Researcher: The target, a PqqD family protein from Sphingomonas, sets a mixed chemical problem. Its strand residues G28 to S32 offer backbone for pairing and the ring of F30. Next to them, a helix puts the acids E74, E78 and E81 close to the greasy F75 and L82. A binder has to satisfy charge, grease and open backbone all at once.

Target sequence: MTYLSKMADRLTEAEIDDEIVVMRTDTGEFYSLTGTAAAIWRLIDGTRDRAAVTCALSDEFNGQKASISREVNEFVSELEELGLITHS

Our binder is a nanobody, and both chains are numbered straight through from their first residue.

Starting binder sequence: EVQLVESGGGLVQPGGSLRLSCVGSGRNVNSYSRGWYRQAPGQEPEFLARIFTTGLKQYADSVKGRFTISRDLAKSTVYLQMDYLKPEDTAVYYCNAINTKTGEEAWGQGTQVTVSS

Predicted starting complex, target first:
Amino acid sequence: MTYLSKMADRLTEAEIDDEIVVMRTDTGEFYSLTGTAAAIWRLIDGTRDRAAVTCALSDEFNGQKASISREVNEFVSELEELGLITHS
Amino acid sequence: EVQLVESGGGLVQPGGSLRLSCVGSGRNVNSYSRGWYRQAPGQEPEFLARIFTTGLKQYADSVKGRFTISRDLAKSTVYLQMDYLKPEDTAVYYCNAINTKTGEEAWGQGTQVTVSS
Repeated sequence: MTYLSKMADRLTEAEIDDEIVVMRTDTGEFYSLTGTAAAIWRLIDGTRDRAAVTCALSDEFNGQKASISREVNEFVSELEELGLITHS
Repeated sequence: EVQLVESGGGLVQPGGSLRLSCVGSGRNVNSYSRGWYRQAPGQEPEFLARIFTTGLKQYADSVKGRFTISRDLAKSTVYLQMDYLKPEDTAVYYCNAINTKTGEEAWGQGTQVTVSS
């Protein structure tokens, strides 16, 4: 079981009007997250694996679990490649 | 098998704006992330922005909110809105697509942007 955590030591973030802006403090690169991406990001807090994120989104958005699972997996993989999250 | 065509470049005065377009075609083109790079003569290519298939947008520090990436999935087109242009933005701008599953890359031919009075 692997919990998802933000790379908090290397990030700053702010939310304005349903947009989350995340900046890597080591590179200055920044990311804009809205909609489902923002919702997933809010759920990544060190207490949830991918399945738990999917379940939480299914409850929140009342959507089909299989579709939400694909979206979560794709997005989490992107965040891992970008060095924005880690596993614990 | 994915083809990319950039357009929208040209000559603009300092402080002006341009919107670049990157029209994509080919199998599953909307399943590729799309990015913008630029290269001035004698310089290394510079990453500017990328939009992922999930809608996540990534920006280089160098553009500091002056550039905005967006997409129109129905037209398979990605845009780069460039505001408050400076002479140092003068470069050839390239569109790029990456298949997130395979790592396959495609590049456009580039469009010249010149910022000069």

How does it sit on the site?

Modeller: Mostly through CDR2. Binder F52 packs on target E78 and L82, T53 hydrogen-bonds to E74, and T54 hydrogen-bonds to E78 while packing on E74 and F75. L56 lies against Y31, L33 and F75. K57 and Y59 pair backbone to backbone with S32 and F30, and each packs on its partner. Q58 hydrogen-bonds to E29 and packs on Y31, and D61 rests on G28. All of this is computed: the structures are models, and whether an edit raises, lowers or keeps binding is also a calculation, not a measurement.

Researcher: Round 1 is T53H/Q58I on that parent. T53 has its hydrogen bond to target E74; Q58 has its bond to E29 and its packing on Y31. After T53H/Q58I, how well does this binder bind?

Modeller: Probably far less well than before, so the parent stays. The model finds no placement it trusts, so the new contacts are unknown. One likely factor is that isoleucine has no polar group to offer E29, but the edits came together and the blame can't be divided.

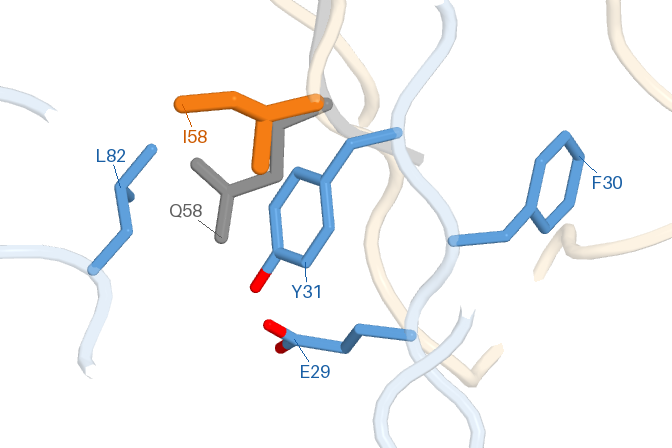
Q58I in close-up, with the old side chain gray, the new one orange and target residues E29, F30, Y31 and L82 blue. Dashes in these pictures mark polar contacts in a single prediction; the discussion ignores those that don't recur across predictions.

Researcher: Round 2 is G55Q/Y59N. G55 makes only slight contact with target S32, while Y59 pairs with F30 through backbone and packs on it. Is G55Q/Y59N a neutral change as far as binding goes?

Modeller: No, it's predicted to be strongly detrimental, and the parent is kept. Again there is no reliable pose to read. Asparagine is small and polar, with no ring to set against F30, which may matter here. The glutamine at 55 could contribute too.

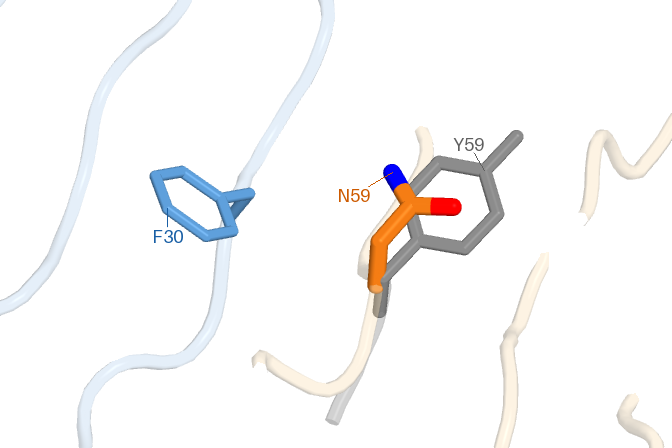
Y59N in close-up, beside target residue F30.

Researcher: Round 3 is Y59M alone, at the residue that pairs with and packs on target F30. Before I put Y59M on the order sheet, tell me: does it hurt binding to the target?

Modeller: Yes, predicted binding suffers badly, and the parent is unchanged. The binder's position can't be modelled with confidence. Methionine is greasy but not aromatic, so my inference is that grease alone doesn't replace the ring next to F30.

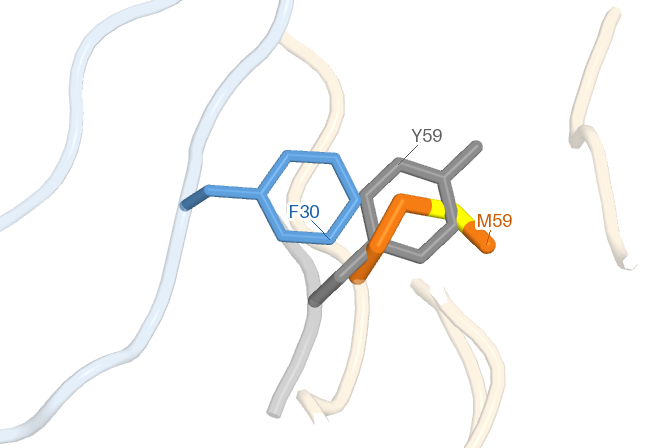
Y59M in close-up, beside target residue F30.

Researcher: Round 4 is Q58W. The parent's Q58 hydrogen-bonds to target E29 and packs on Y31. After Q58W, how well does this binder bind?

Modeller: Probably much less well than before; Q58 stays. No dependable arrangement comes out, so I can't say what W58 touches. Tryptophan is far bulkier than glutamine, and that size may be hard to fit here.

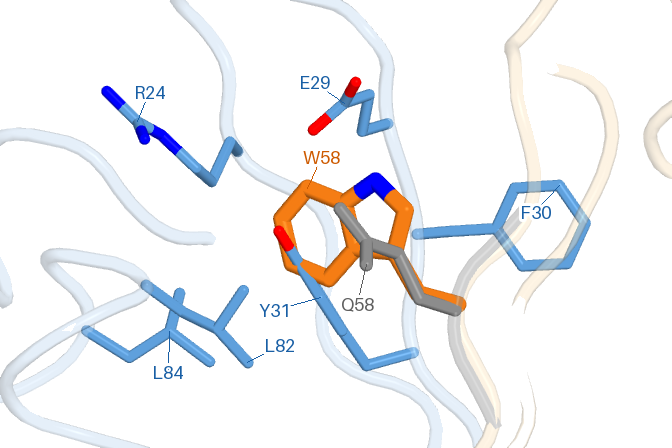
Q58W laid onto the earlier design's pose, with target residues R24, E29, F30, Y31, L82 and L84.

Researcher: Round 5 is T53S/Y59R. T53 hydrogen-bonds to target E74, and Y59 has its backbone pairing and packing with F30. Is T53S/Y59R a neutral change as far as binding goes?

Modeller: No, it's computed to be detrimental by a wide margin, and the parent carries on. The model doesn't commit to a binding mode. Serine keeps a hydroxyl like threonine's, whereas arginine swaps an aromatic ring for a charged chain. The second looks the more drastic change, though this pair can't prove it.

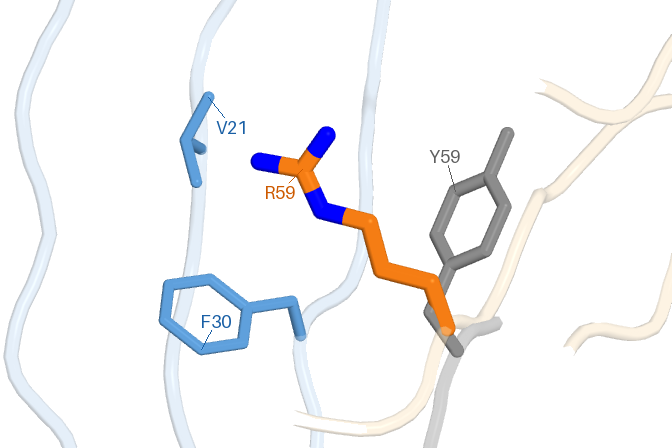
Y59R in close-up, with target residues V21 and F30.

Researcher: Round 6 is Y59R/T100S. Y59 is the partner of target F30 again, and T100, in CDR3, only grazes E74. Before I put Y59R/T100S on the order sheet, tell me: does it hurt binding to the target?

Modeller: Yes, binding is expected to drop sharply, and neither edit is kept. Once more the pose is too uncertain to give contacts. Losing the aromatic ring at 59 is a plausible cause, but T100S isn't tested separately.

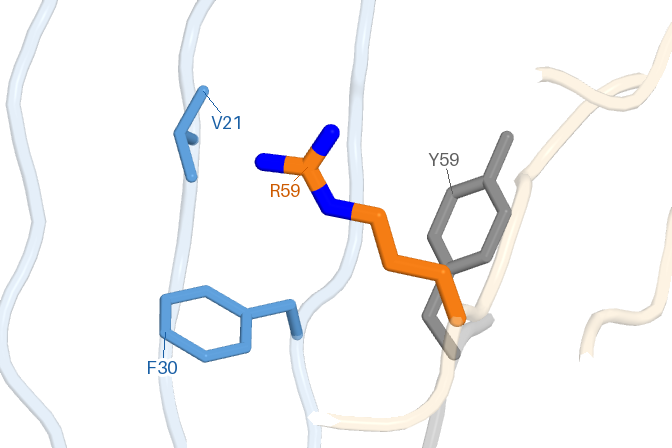
Y59R in close-up, from the pair with T100S, with target residues V21 and F30.

Researcher: Round 7 is K57Y/Y59I. These two parent residues pair backbone to backbone with target S32 and F30, and each packs on its partner. After K57Y/Y59I, how well does this binder bind?

Modeller: Probably far worse than before, so both originals remain. There is no trustworthy pose, and I can't tell whether either pairing survives. Isoleucine is greasy without being aromatic, which may leave F30 poorly matched. What K57Y adds to the loss is unclear.

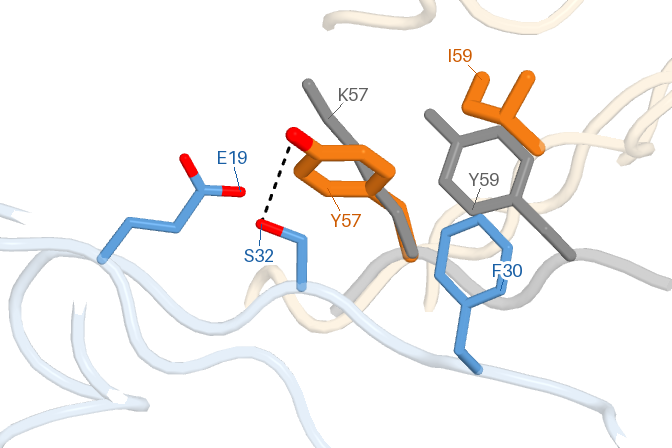
K57Y and Y59I in close-up, with target residues E19, F30 and S32.

Researcher: Round 8 is K57W on its own. K57 pairs with target S32 through backbone and packs on it. Is K57W a neutral change as far as binding goes?

Modeller: No, the prediction is strongly detrimental, and K57 stays in the parent. The complex isn't placed with any certainty. Tryptophan gives up lysine's positive charge and brings a bulky ring; either could be the trouble.

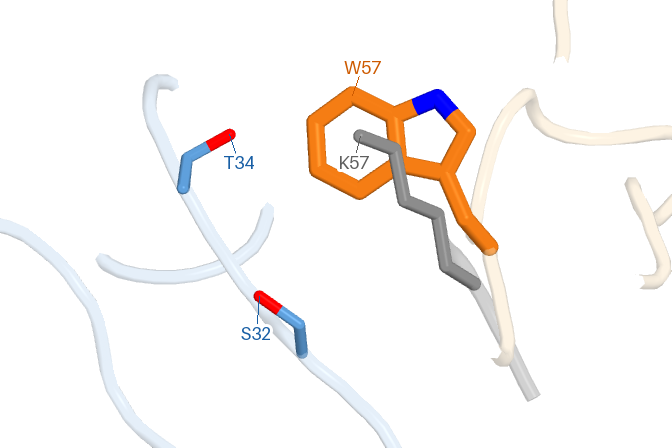
K57W in close-up, with target residues S32 and T34.

Researcher: Round 9 is T54S/Y59F. T54 hydrogen-bonds to target E78 and packs on E74 and F75, while Y59 pairs with and packs on F30. Before I put T54S/Y59F on the order sheet, tell me: does it hurt binding to the target?

Modeller: No, it's predicted to help, and plainly, so S54 and F59 are both in the new parent. S54 keeps the bond to E78 and the packing on F75 but no longer packs on E74. F59 keeps the backbone pairing and the packing on F30. Phenylalanine retains the aromatic ring and drops the hydroxyl, which seems to suit a greasy neighbour. The gain belongs to the pair, since neither edit is isolated.

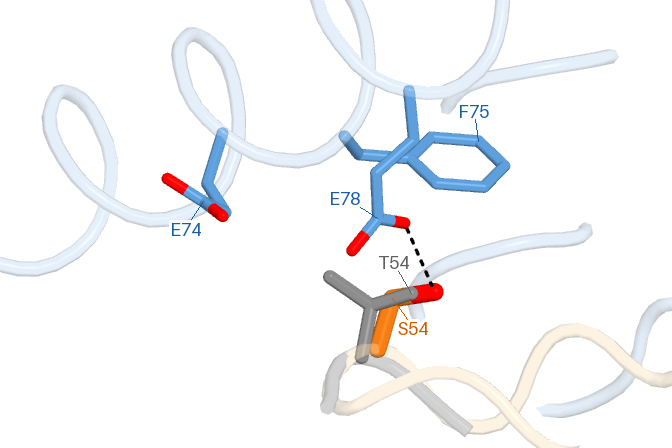
T54S in close-up, with target residues E74, F75 and E78.

Researcher: Round 10 is F59L on this new parent, whose F59 pairs with target F30 and packs on it. After F59L, how well does this binder bind?

Modeller: Probably much less well than the parent, so F59 stays. The model no longer settles on a pose. Leucine is greasy but has no ring, so the likely reading is that position 59 needs an aromatic side chain.

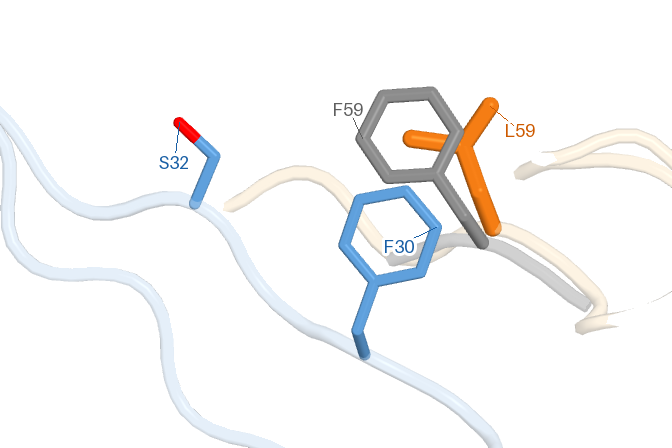
F59L in close-up, with target residues F30 and S32.

Researcher: Round 11 is F52L. Binder F52 packs on target E78 and L82. Is F52L a neutral change as far as binding goes?

Modeller: No, it's modelled as detrimental, and heavily; F52 is retained. Contacts can't be assigned with confidence. Leucine is smaller than phenylalanine and not aromatic, so it probably fills the space by L82 less well.

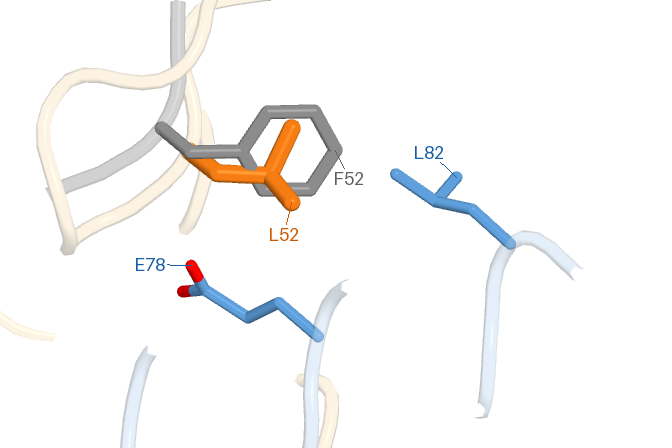
F52L in close-up, with target residues E78 and L82.

Researcher: Round 12 is T53P. In the current parent, T53 hydrogen-bonds to target E78. Before I put T53P on the order sheet, tell me: does it hurt binding to the target?

Modeller: No, it actually helps, by a large margin in the prediction, and P53 joins the parent. P53 itself makes only light contact with E74 and E78, and the threonine's hydrogen bond is gone. Meanwhile, the backbone of neighbouring S54 gains a hydrogen bond to E78. Proline is stiffer than threonine and may steady the loop, but the contacts alone don't explain so large a gain.

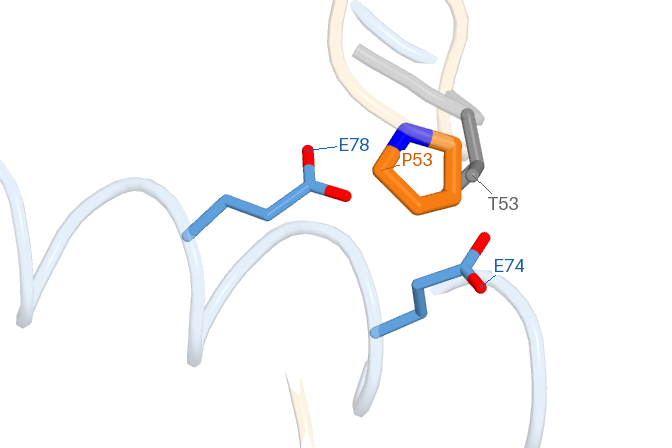
T53P in close-up, with target residues E74 and E78.

Researcher: Round 13 is T100S/T102I, both in CDR3. Neither threonine has a lasting contact with the target in this parent. After T100S/T102I, how well does this binder bind?

Modeller: Probably better than before, a plain gain, and both edits go into the parent. S100 now hydrogen-bonds to target E81, while I102 still has no lasting contact. A polar serine beside an acid is a sensible match, but the edits were made together, so I102's share is unknown.

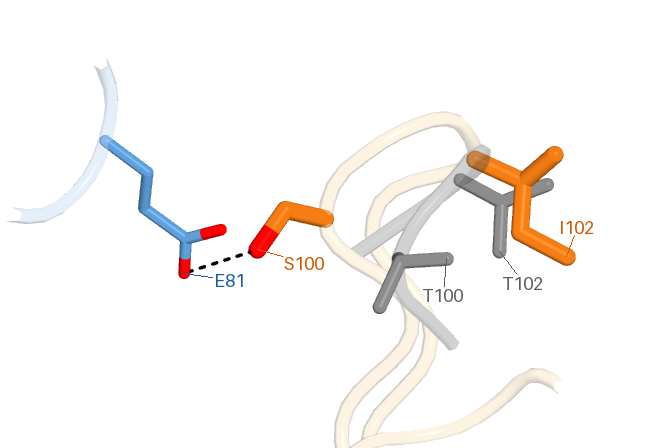
T100S and T102I in close-up, with target residue E81.

Researcher: Round 14 is L56H/K57G. In this parent L56 packs on target F75 and L82, and K57 pairs with and packs on S32. Is L56H/K57G a neutral change as far as binding goes?

Modeller: No, it's predicted to be highly detrimental, and the parent stands. There is no firm pose to describe. Histidine is more polar than leucine, a poor trade beside F75 and L82, and glycine has no side chain to lay on S32. Either may be responsible.

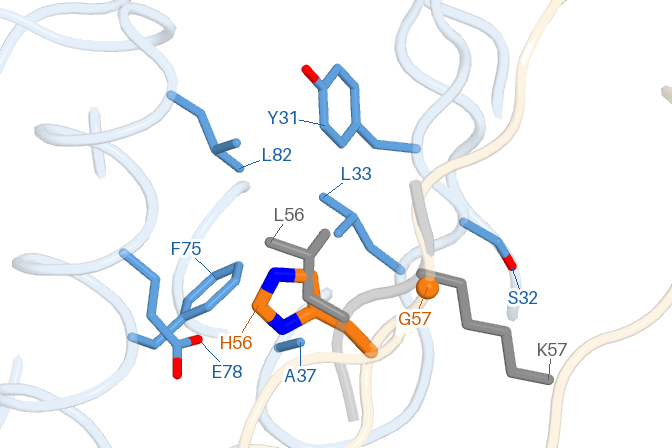
L56H and K57G in close-up, with target residues Y31, S32, L33, A37, F75, E78 and L82.

Researcher: Round 15 is L56P/F59G. L56 covers target F75 and L82, and F59 pairs with and packs on F30. Before I put L56P/F59G on the order sheet, tell me: does it hurt binding to the target?

Modeller: Yes, binding is predicted to suffer severely, and neither edit is carried forward. The model can't place the binder reliably. Glycine removes the whole aromatic side chain facing F30, a likely cause, though L56P may do harm of its own.

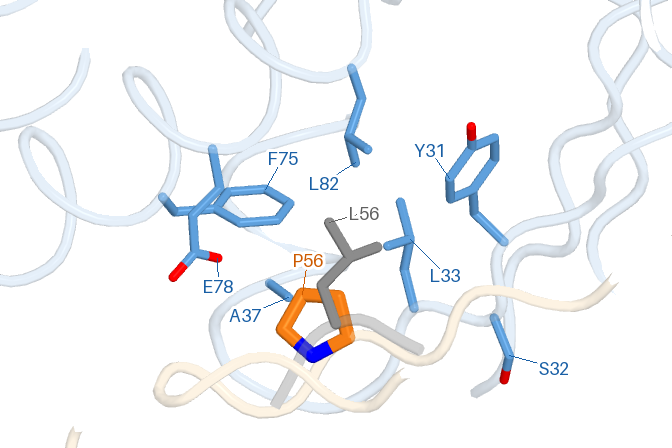
L56P in close-up, with target residues Y31, S32, L33, A37, F75, E78 and L82.

Researcher: Round 16 is P53F/F59R. P53 lightly touches target E74 and E78, and F59 is the partner of F30. After P53F/F59R, how well does this binder bind?

Modeller: Probably far less well than before, so P53 and F59 stay. This time there are contacts to read. F53 packs on E74, and R59 keeps both the backbone pairing and the packing on F30. Q58 gains a hydrogen bond to Y31, while K57 stops packing on S32. That one loss hardly accounts for so large a drop, and the pair doesn't show which edit matters more.

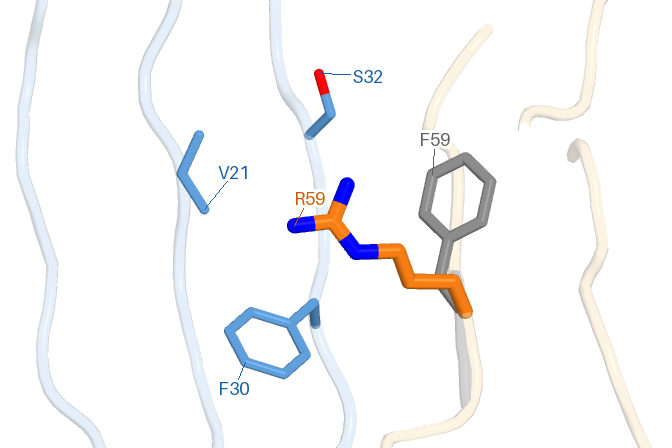
F59R in close-up, with target residues V21, F30 and S32.

Researcher: Round 17 is G55R/L56E. G55 sits lightly by target S32, and L56 packs on F75 and L82. Is G55R/L56E a neutral change as far as binding goes?

Modeller: No, it's expected to be very detrimental, and the parent is unchanged. The pose is unresolved. Glutamate puts a negative charge where leucine met grease, with target acids nearby, so repulsion is a fair guess. G55R's part can't be separated.

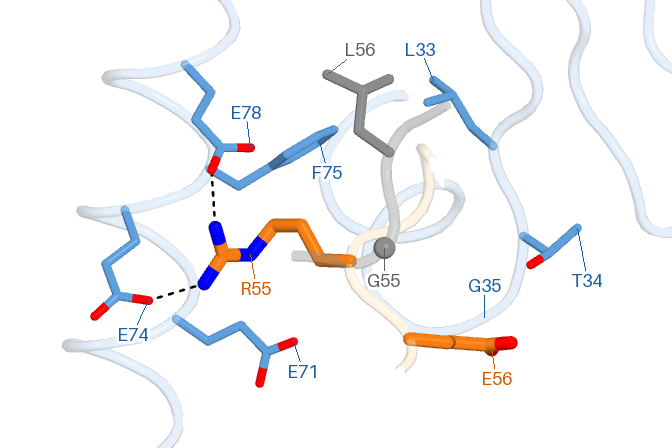
G55R and L56E in close-up, with target residues L33, T34, G35, E71, E74, F75 and E78.

Researcher: Round 18 is Q58W again, now on the improved parent, where Q58 still hydrogen-bonds to target E29 and packs on Y31. Before I put Q58W on the order sheet, tell me: does it hurt binding to the target?

Modeller: Yes, predicted binding falls a long way, and Q58 is kept. W58 holds the hydrogen bond to E29 and packs on E29, Y31 and L82, so on paper it touches more than glutamine did. The contacts don't explain the loss; tryptophan's bulk may carry a cost they don't show.

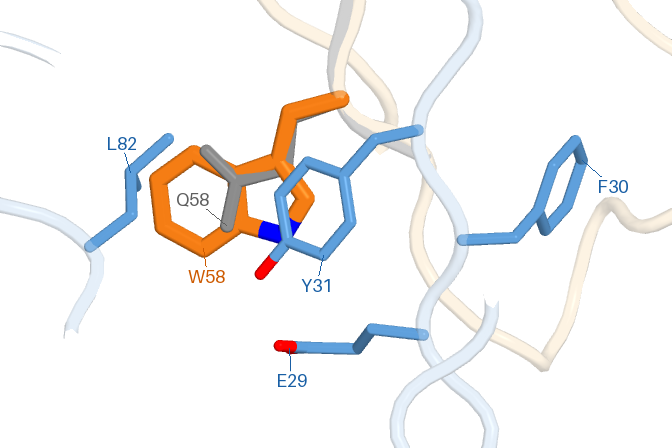
Q58W in close-up on the improved parent, with target residues E29, F30, Y31 and L82.

Researcher: Round 19 is P53R. P53 only brushes target E74 and E78. After P53R, how well does this binder bind?

Modeller: Probably less well than before, a plain loss, so P53 stays. R53 packs on E74, forms a salt bridge with it, and hydrogen-bonds to E78 through its backbone. Opposite charges do attract, yet the prediction still favours proline, and the contacts don't say why.

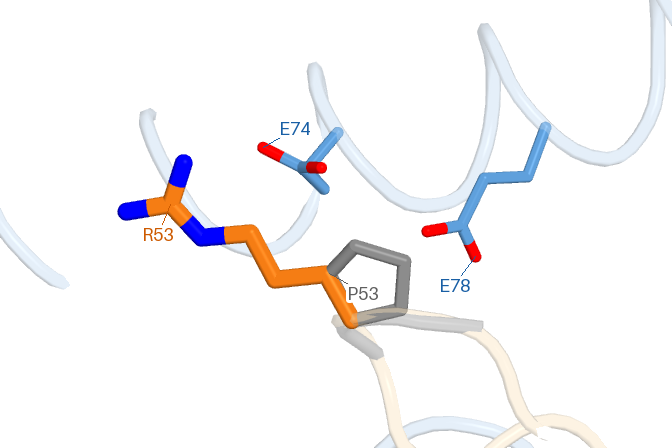
P53R in close-up, with target residues E74 and E78.

Researcher: Which design stands as the best overall?

Modeller: The parent from round 13, which carries T53P, T54S, Y59F, T100S and T102I. It is predicted to bind far better than the starting design, and its modelled interface is confident.

Final binder sequence: EVQLVESGGGLVQPGGSLRLSCVGSGRNVNSYSRGWYRQAPGQEPEFLARIFPSGLKQFADSVKGRFTISRDLAKSTVYLQMDYLKPEDTAVYYCNAINSKIGEEAWGQGTQVTVSS

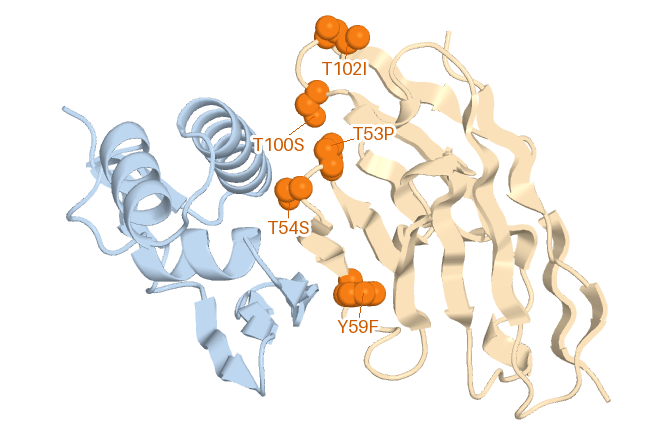
The whole final complex, with the target pale blue, the binder pale orange and the side chains that differ from the start as orange spheres.

Researcher: So what does this target want from a binder?

Modeller: The predictions favour an aromatic residue at 59, against target F30. Phenylalanine is in the best design, while N, M, R, I, L and G all came out far worse, M and L as single edits. Keep F52 against E78 and L82, since even leucine fails there.

At 56 they favour a greasy leucine over F75 and L82; H, P and E all lose, though always with a second edit. K57 is best left alone beside S32: tryptophan fails by itself, and Y and G fail in company. At 58, a mid-sized polar glutamine serves E29 and Y31, and tryptophan loses on both parents tried. Glycine at 55 also looks worth keeping, but Q and R were only tested in pairs.

Near the acids, more contact isn't automatically better. Proline at 53 beats threonine and also beats arginine, salt bridge included. Small hydroxyl residues look suitable at 54, by E78, and at 100, by E81, though each serine arrived with a partner edit. Avoid bulk at 58, a non-aromatic residue at 59, and polar or charged residues at 56. Whether any of these designs really binds is still unknown.